# Shaping a minibinder against an SRPBCC family protein

The target is a member of the SRPBCC protein family, or possibly one domain of it.

Target sequence: MTYDLIDEAVVDAPPAEVWDALLAEFRGGARWWVPANTFATTSGAPDQVGGRVAVTVHTKGADKGGLKLRFTARTTAVDPGRRLDIEYVDGVFRGPSSFVLDPVDGGRRTRIGMHFQGRPHGWLKVLAKVADIGGEHSRATSAAFTALGGVLAGERA

The site centres on a target helix bearing Trp123, Val126, Leu127 and Val130, along with Lys125 and Lys129. Beside it lie the loop residue Leu67 and the strand residues Lys68 and Arg70. An 88-residue helical minibinder meets this surface with its third and fourth helices.

Starting binder: MVELLRRLRRNPRHRPTYRRYIRRLRRVARRLRRRGASDEELVRALVIVLAEFFQEIDDEEYMEEFEEFFAGDEPIDLEELLEYLESQ

Co-folded model of the target and the binder:
Amino acid sequence: MTYDLIDEAVVDAPPAEVWDALLAEFRGGARWWVPANTFATTSGAPDQVGGRVAVTVHTKGADKGGLKLRFTARTTAVDPGRRLDIEYVDGVFRGPSSFVLDPVDGGRRTRIGMHFQGRPHGWLKVLAKVADIGGEHSRATSAAFTALGGVLAGERA
Amino acid sequence: MVELLRRLRRNPRHRPTYRRYIRRLRRVARRLRRRGASDEELVRALVIVLAEFFQEIDDEEYMEEFEEFFAGDEPIDLEELLEYLESQ
């Protein structure tokens, strides 16, 4: 099964700030995508074509035990401040995804979106037959974008 | 699968983790069999526990061997695994 999910939110920050926060998280910041996800850049940079980011999805939350979903995202295209295209390699997902940042309200705010087109690979194929992985992905992504908004607002407050 | 589990049993570094997860696998298998779970449901539950086990082992070679079982269409011999679990 291949997913085709779009999750979006409007964040009260300019695209450059949202972009920087996204890249910082992919470099291991663990600021706003926790407790669901942590990231580590393992080769190159997340905003460099060919860059690799190891992704861990924590089903019980970061720094707790339980099942982890591990996979690598490889950057395939970059439009700085606007778009990041990736492809999942290694681990439990394959397929492409993208992040898109659109300026709104004259660039004072940003619509950030993720288009997830992954498909389960390896042992995750067994779980995907009965678990609502797509729904959990959208819930986690929406929560992360809300947290991002909160973190960026807190920096200005 | 069974041969990989035997190798982990023989490895002193991993034996305590092996013992915990073998007990958990047995418990899950017995519970599901008592409820009349299908073979497919049983395989799914055991694979989840096995994935957690190999993640806790945290050894790249063992994880690669585990993942190789899922490259094809017949990932795990359920009868063989259940027989092994009962013998432990």

All structures and binding effects here are computed and would need experiments to confirm them. Each round mutates the reference, the best design so far.

## Round 1: Asp59→Phe + Ala71→Glu

The modelled interface improves, and the variant becomes the reference. Neither original helix 4 residue holds a steady target contact, nor does Glu71, but Phe59 rests against target Trp123. The pose shifts, bringing binder Phe54 onto the same tryptophan and Val47 onto target Leu127 and Val130. Aromatic packing plausibly drives the gain, although the mutations are not tested separately.

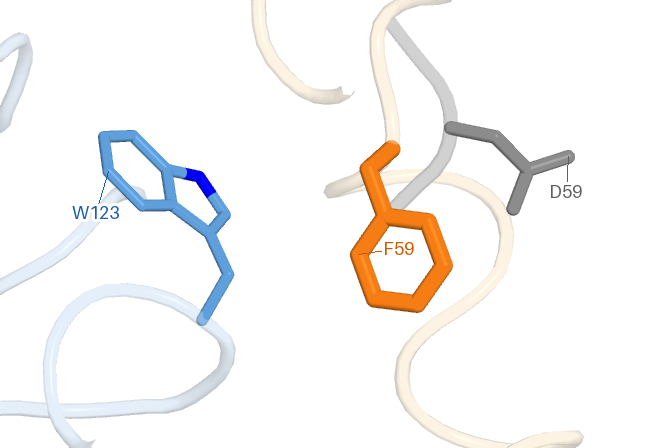
Asp59→Phe by target Trp123, with the old binder overlaid on the new pose (old side chain gray, new orange, target residues blue). These views use one predicted model apiece and draw its polar contacts as dashes; the description keeps to bonds found in a majority of the models.

## Round 2: Ile48→Phe + Glu67→Asp

This pair is predicted to improve binding and is kept. On helix 3, Ile48 only grazes target Leu127, whereas the larger phenylalanine spans Leu67, Leu127 and Ala131, a nonpolar patch suited to a ring. Binder position 67 stays out of contact. Elsewhere, binder Glu71 forms a salt bridge with target Lys125, and binder Ile76 reaches Lys129.

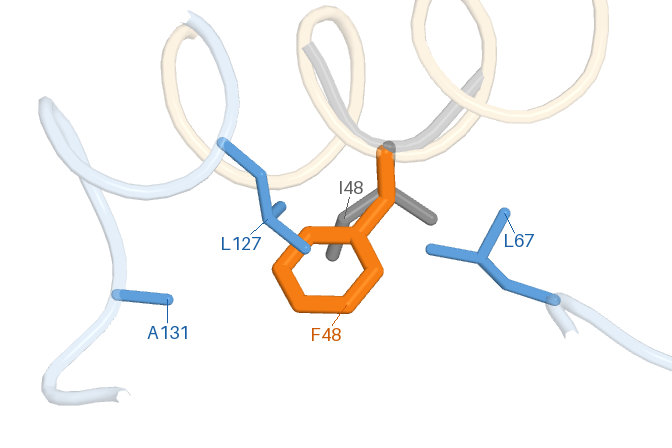
Ile48→Phe with target Leu67, Leu127 and Ala131.

## Round 3: Phe48→Gly + Ile76→Arg

The variant scores far below the reference and is discarded. No reliable pose emerges, so explanations are tentative. Glycine removes the ring covering target Leu127 and may loosen helix 3, while arginine adds positive charge to a loop position that lay against target Lys129.

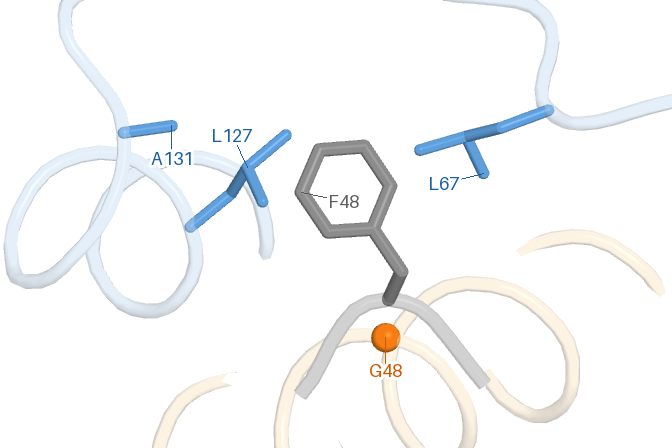
Phe48→Gly with target Leu67, Leu127 and Ala131.

## Round 4: Phe48→Leu + Gly72→Asn

The modelled interface deteriorates, so the reference stands. Leu48, like the original isoleucine, merely brushes target Leu127, suggesting that hydrophobicity without the ring's reach is insufficient. Asn72, on helix 4, lacks the backbone hydrogen bond that glycine made to target Lys129, and the salt bridge from binder Glu71 also disappears.

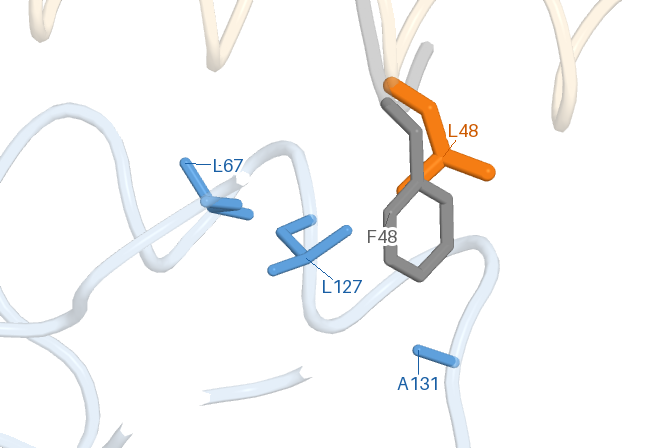
Phe48→Leu with target Leu67, Leu127 and Ala131.

## Round 5: Asp58→Glu + Met63→Gln

These mutations score above the reference and are carried forward. Met63, on helix 4, simply leans on target Gly122; the glutamine amide hydrogen-bonds to the backbone of Trp123. Neighbouring binder Glu64 gains a salt bridge with target Arg94 and a hydrogen bond to His121. Loop position 58 has no steady contact in either form, so the new polar network is the likelier source of the gain.

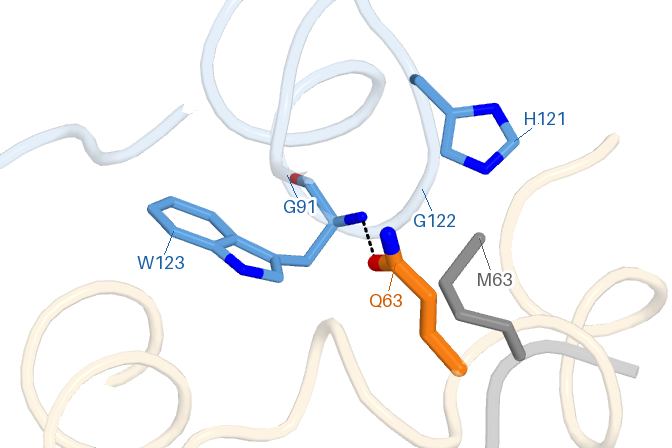
Met63→Gln with target Gly91, His121, Gly122 and Trp123, the old binder overlaid on the new pose.

## Round 6: Glu60→Ser + Glu64→Leu

Removing these helix 4 carboxylates is predicted to impair binding, and both are restored. The short Ser60 loses contact with target Gly91, and leucine cannot reproduce the polar bonds of Glu64 to target Arg94 and His121. Binder Gln63 also releases the Trp123 backbone. This edge of the site appears to favor long polar partners.

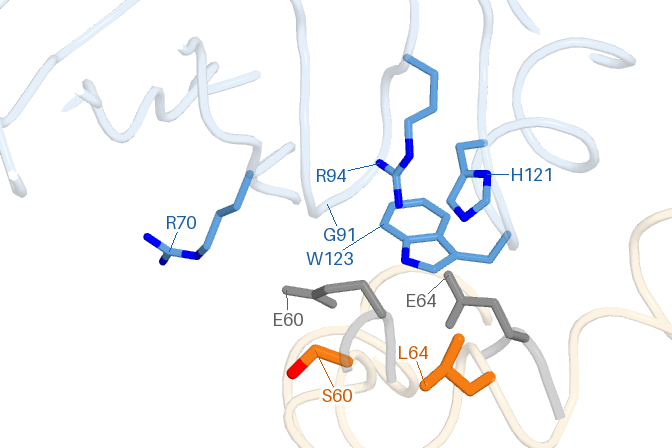
Glu60→Ser + Glu64→Leu with target Arg70, Gly91, Arg94, His121 and Trp123.

## Round 7: Ala51→Asp + Glu71→Arg

The modelled interface deteriorates sharply, and the pair is dropped. Ala51, on helix 3, nestles against target Leu67 and Trp123, where a charge is probably costly to bury. The binder adopts another pose, with Asp51 against target Leu127. Position 71, formerly just within reach of target Lys125, now makes a backbone hydrogen bond to His121.

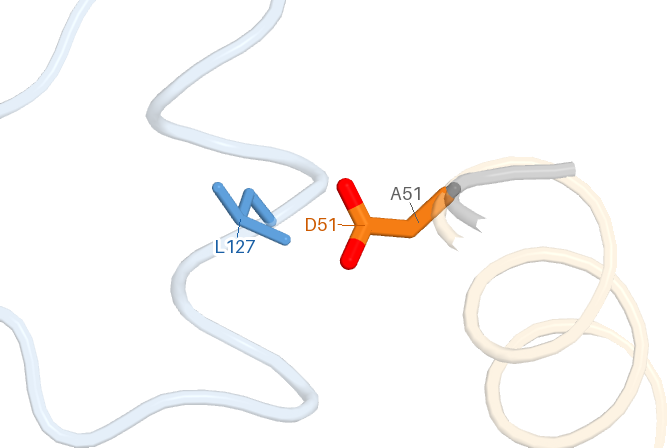
Ala51→Asp with target Leu127, the old binder overlaid on the new pose.

## Round 8: Val47→Tyr + Phe59→Leu

The result scores below the reference, which is retained. Val47, on helix 3, fits among target Val126, Leu127 and Val130; the bulkier tyrosine keeps the valines but misses Leu127. Leu59 still meets target Trp123, though without an aromatic face. Binder Glu64 loses its polar partners too, so the cost may be spread across the interface.

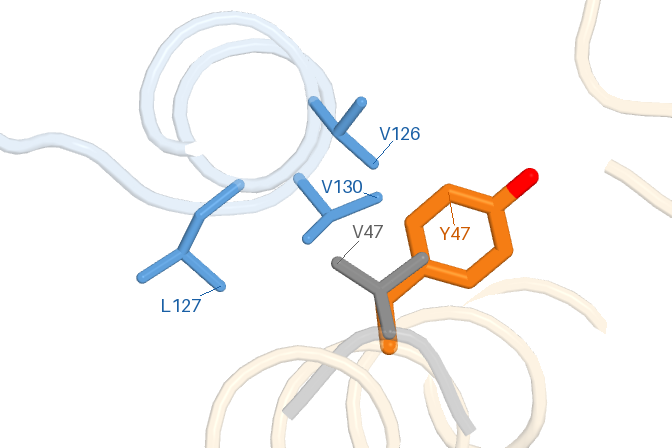
Val47→Tyr with target Val126, Leu127 and Val130.

## Round 9: Phe48→Leu + Phe70→Leu

Predicted binding is greatly impaired, and both phenylalanines stay. Leu48 again makes only glancing contacts. On helix 4, Phe70 covers target Gly122, Trp123 and Val126, but leucine holds Val126 alone. Polar bonds from binder Gln63 and Glu64 vanish as well, as though the rings help seat the surrounding interface.

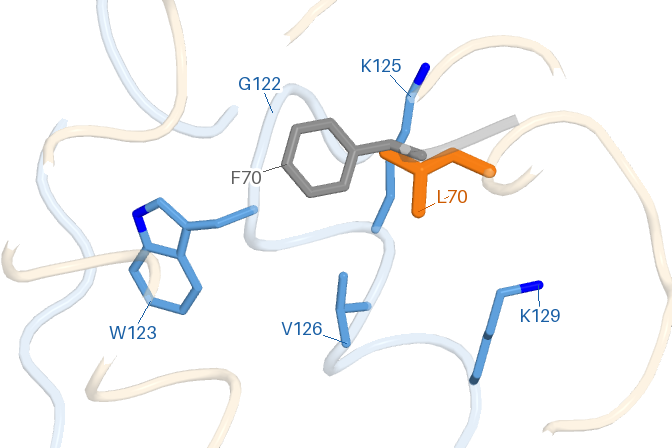
Phe70→Leu with target Gly122, Trp123, Lys125, Val126 and Lys129.

## Round 10: Gln55→Asn + Gln63→Arg

This variant scores below the reference and is set aside. Asn55, on helix 3, preserves the packing on target Leu67 and Lys68 and the hydrogen bond to the Lys68 backbone. Arg63, however, loses the bond to the target Trp123 backbone, and binder Glu64 detaches from Arg94 and His121. The contacts point toward the arginine, which may be unwelcome near target Arg94.

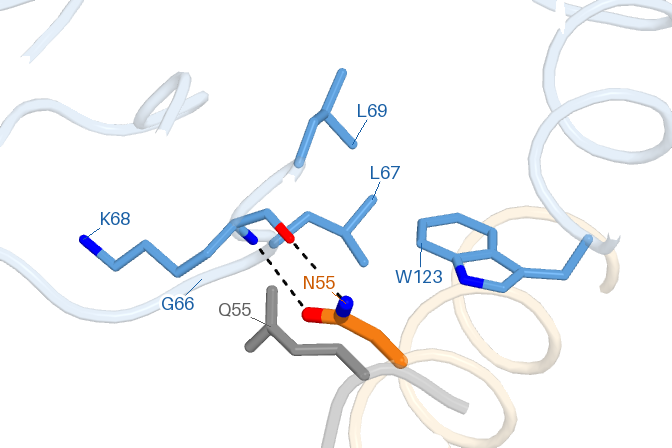
Gln55→Asn with target residues Gly66 to Leu69 and Trp123.

## Round 11: Arg44→Met + Glu74→Asn

The modelled interface deteriorates substantially, leaving the reference unchanged. Arg44, on helix 3, both lies against target Val130 and hydrogen-bonds to its backbone. Methionine cannot donate that bond and, in an altered pose, meets target Lys129 instead. In the binder loop, Asn74 loses the faint contact of glutamate with that lysine. Arg44 may therefore help fix the binder's position.

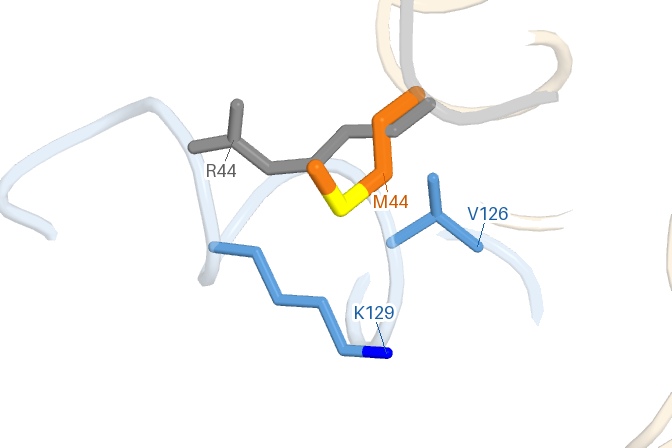
Arg44→Met with target Val126 and Lys129, the old binder overlaid on the new pose.

## Round 12: Phe48→Met + Phe59→Glu + Gln63→Arg

The combination scores far below the reference and is not kept. Met48 retains target Leu127 but not Ala131. Glu59 trades packing on target Trp123 for a salt bridge with Arg70. Arg63 again finds no steady partner, and binder Glu64 again loses its bonds. The new ion pair evidently does not offset the combined losses.

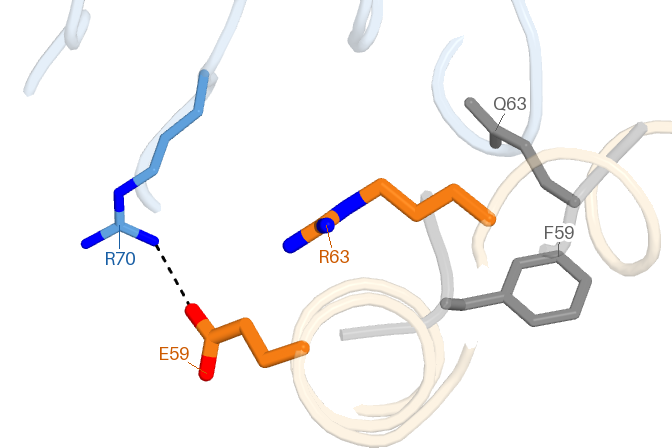
Gln63→Arg + Phe59→Glu with target Arg70, the old binder overlaid on the new pose.

## Round 13: Val47→Thr + Gln55→Asn + Gly72→Lys

The modelled interface improves, making this the new reference. Threonine, branched and sized like valine, maintains contact with target Val126, Leu127 and Val130. Asn55 again preserves the glutamine's contacts, while Lys72 gives up the backbone bond to target Lys129. The mutated residues' own contacts do not explain the gain. It may arise elsewhere, as binder Met1 reaches target Val126, Ala51 meets Leu127, and Glu60 hydrogen-bonds to Trp123.

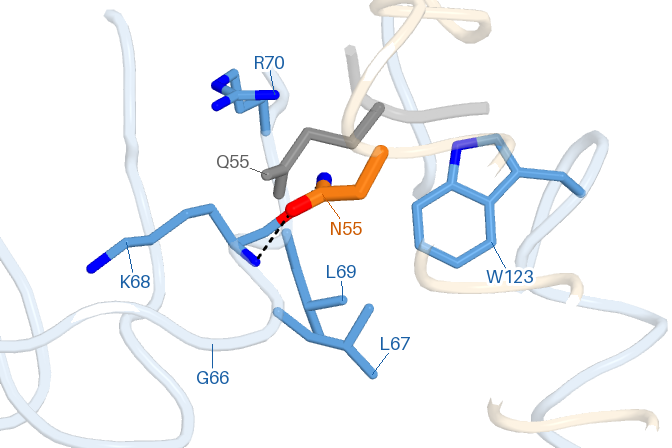
Gln55→Asn with target residues Gly66 to Arg70 and Trp123.

## Round 14: Phe53→Met + Glu68→Gly

These mutations are predicted to impair binding and are left behind. Neither binder position steadily touches the target, before or after, yet binder Gln63 loses its hold on target Gly91, Gly122 and Trp123. The effect is presumably indirect: glycine may weaken helix 4, or methionine may alter the internal packing of helix 3.

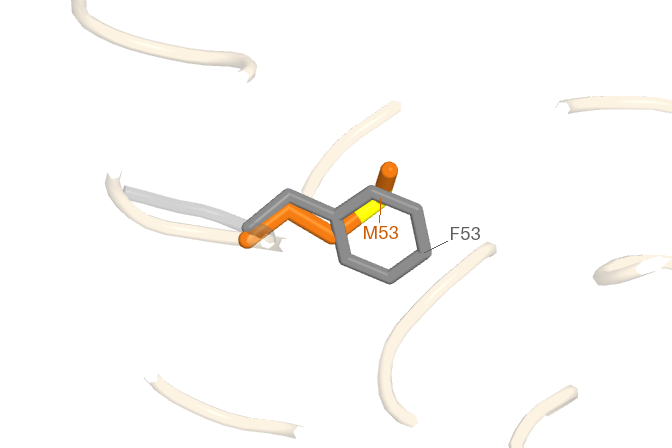
Phe53→Met, with no target residue near enough to draw.

## Round 15: Met1→Ile + Arg35→Glu + Phe53→Met

The variant falls far below the reference and is discarded. Ile1 loses the terminal methionine's contact with target Val126, while positions 35, on helix 2, and 53 remain out of contact. Binder Glu60 also parts from target Arg70, Gly91 and Trp123. These losses may contribute, but no single mutation clearly accounts for so large a drop.

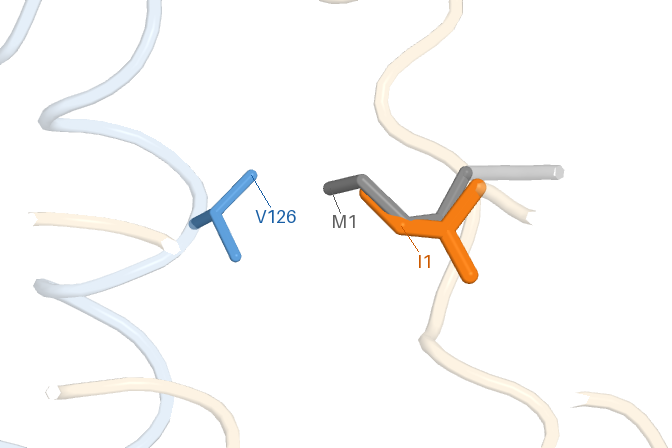
Met1→Ile with target Val126.

## Round 16: Phe54→Val + Glu60→Arg + Phe70→His

Predicted binding is severely impaired, so the reference holds. The variant has no dependable pose to interpret. Valine on helix 3 and histidine on helix 4 replace phenylalanines that pack against target Trp123, and Arg60 reverses the charge that paired with target Arg70. Any of these could contribute.

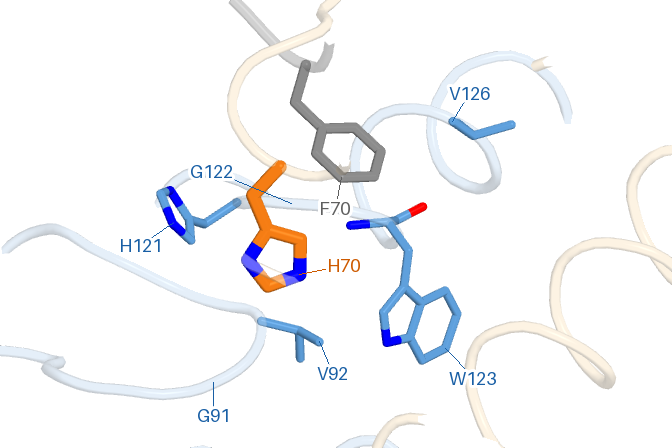
Phe70→His with target Gly91, Val92, His121, Gly122, Trp123 and Val126, the variant overlaid on the earlier pose.

## What the target asks of a binder

The best design comes from round 13 and carries the mutations of rounds 1, 2, 5 and 13. It scores far above the start, with a confidently predicted interface.

Final binder: MVELLRRLRRNPRHRPTYRRYIRRLRRVARRLRRRGASDEELVRALTFVLAEFFNEIEFEEYQEEFDEFFEKDEPIDLEELLEYLESQ

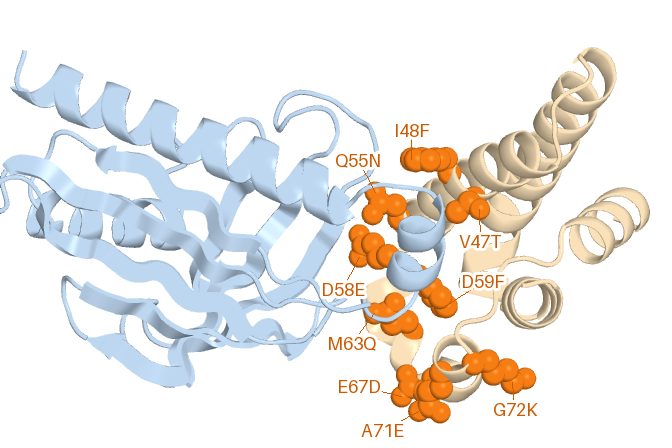
The final complex, with the target pale blue, the binder pale orange and side chains that differ from the start as orange spheres.

The predictions favor aromatic cover for the target helix: binder Phe54, Phe59 and Phe70 around target Trp123, and Phe48 on Leu127. Between these rings they prefer compact, uncharged residues, with threonine or valine at 47 and alanine at 51.

At the rim, they favor matched polar groups. Binder Arg44 bonds to the backbone of target Val130, an amide at 55 to that of Lys68, and Gln63 to those of Gly91 and Trp123. Binder Glu60 and Asp73 pair with target Arg70 and Lys129, respectively. Glu64 is retained, although its earlier bonds are not evident in the final interface.

Because the mutations come in groups, individual effects remain inferences. Still, the predictions argue against shrinking the aromatic residues, adding bulk at 47 or charge at 51, placing arginine at 60 or 63, and assuming that positions away from the target are free to change.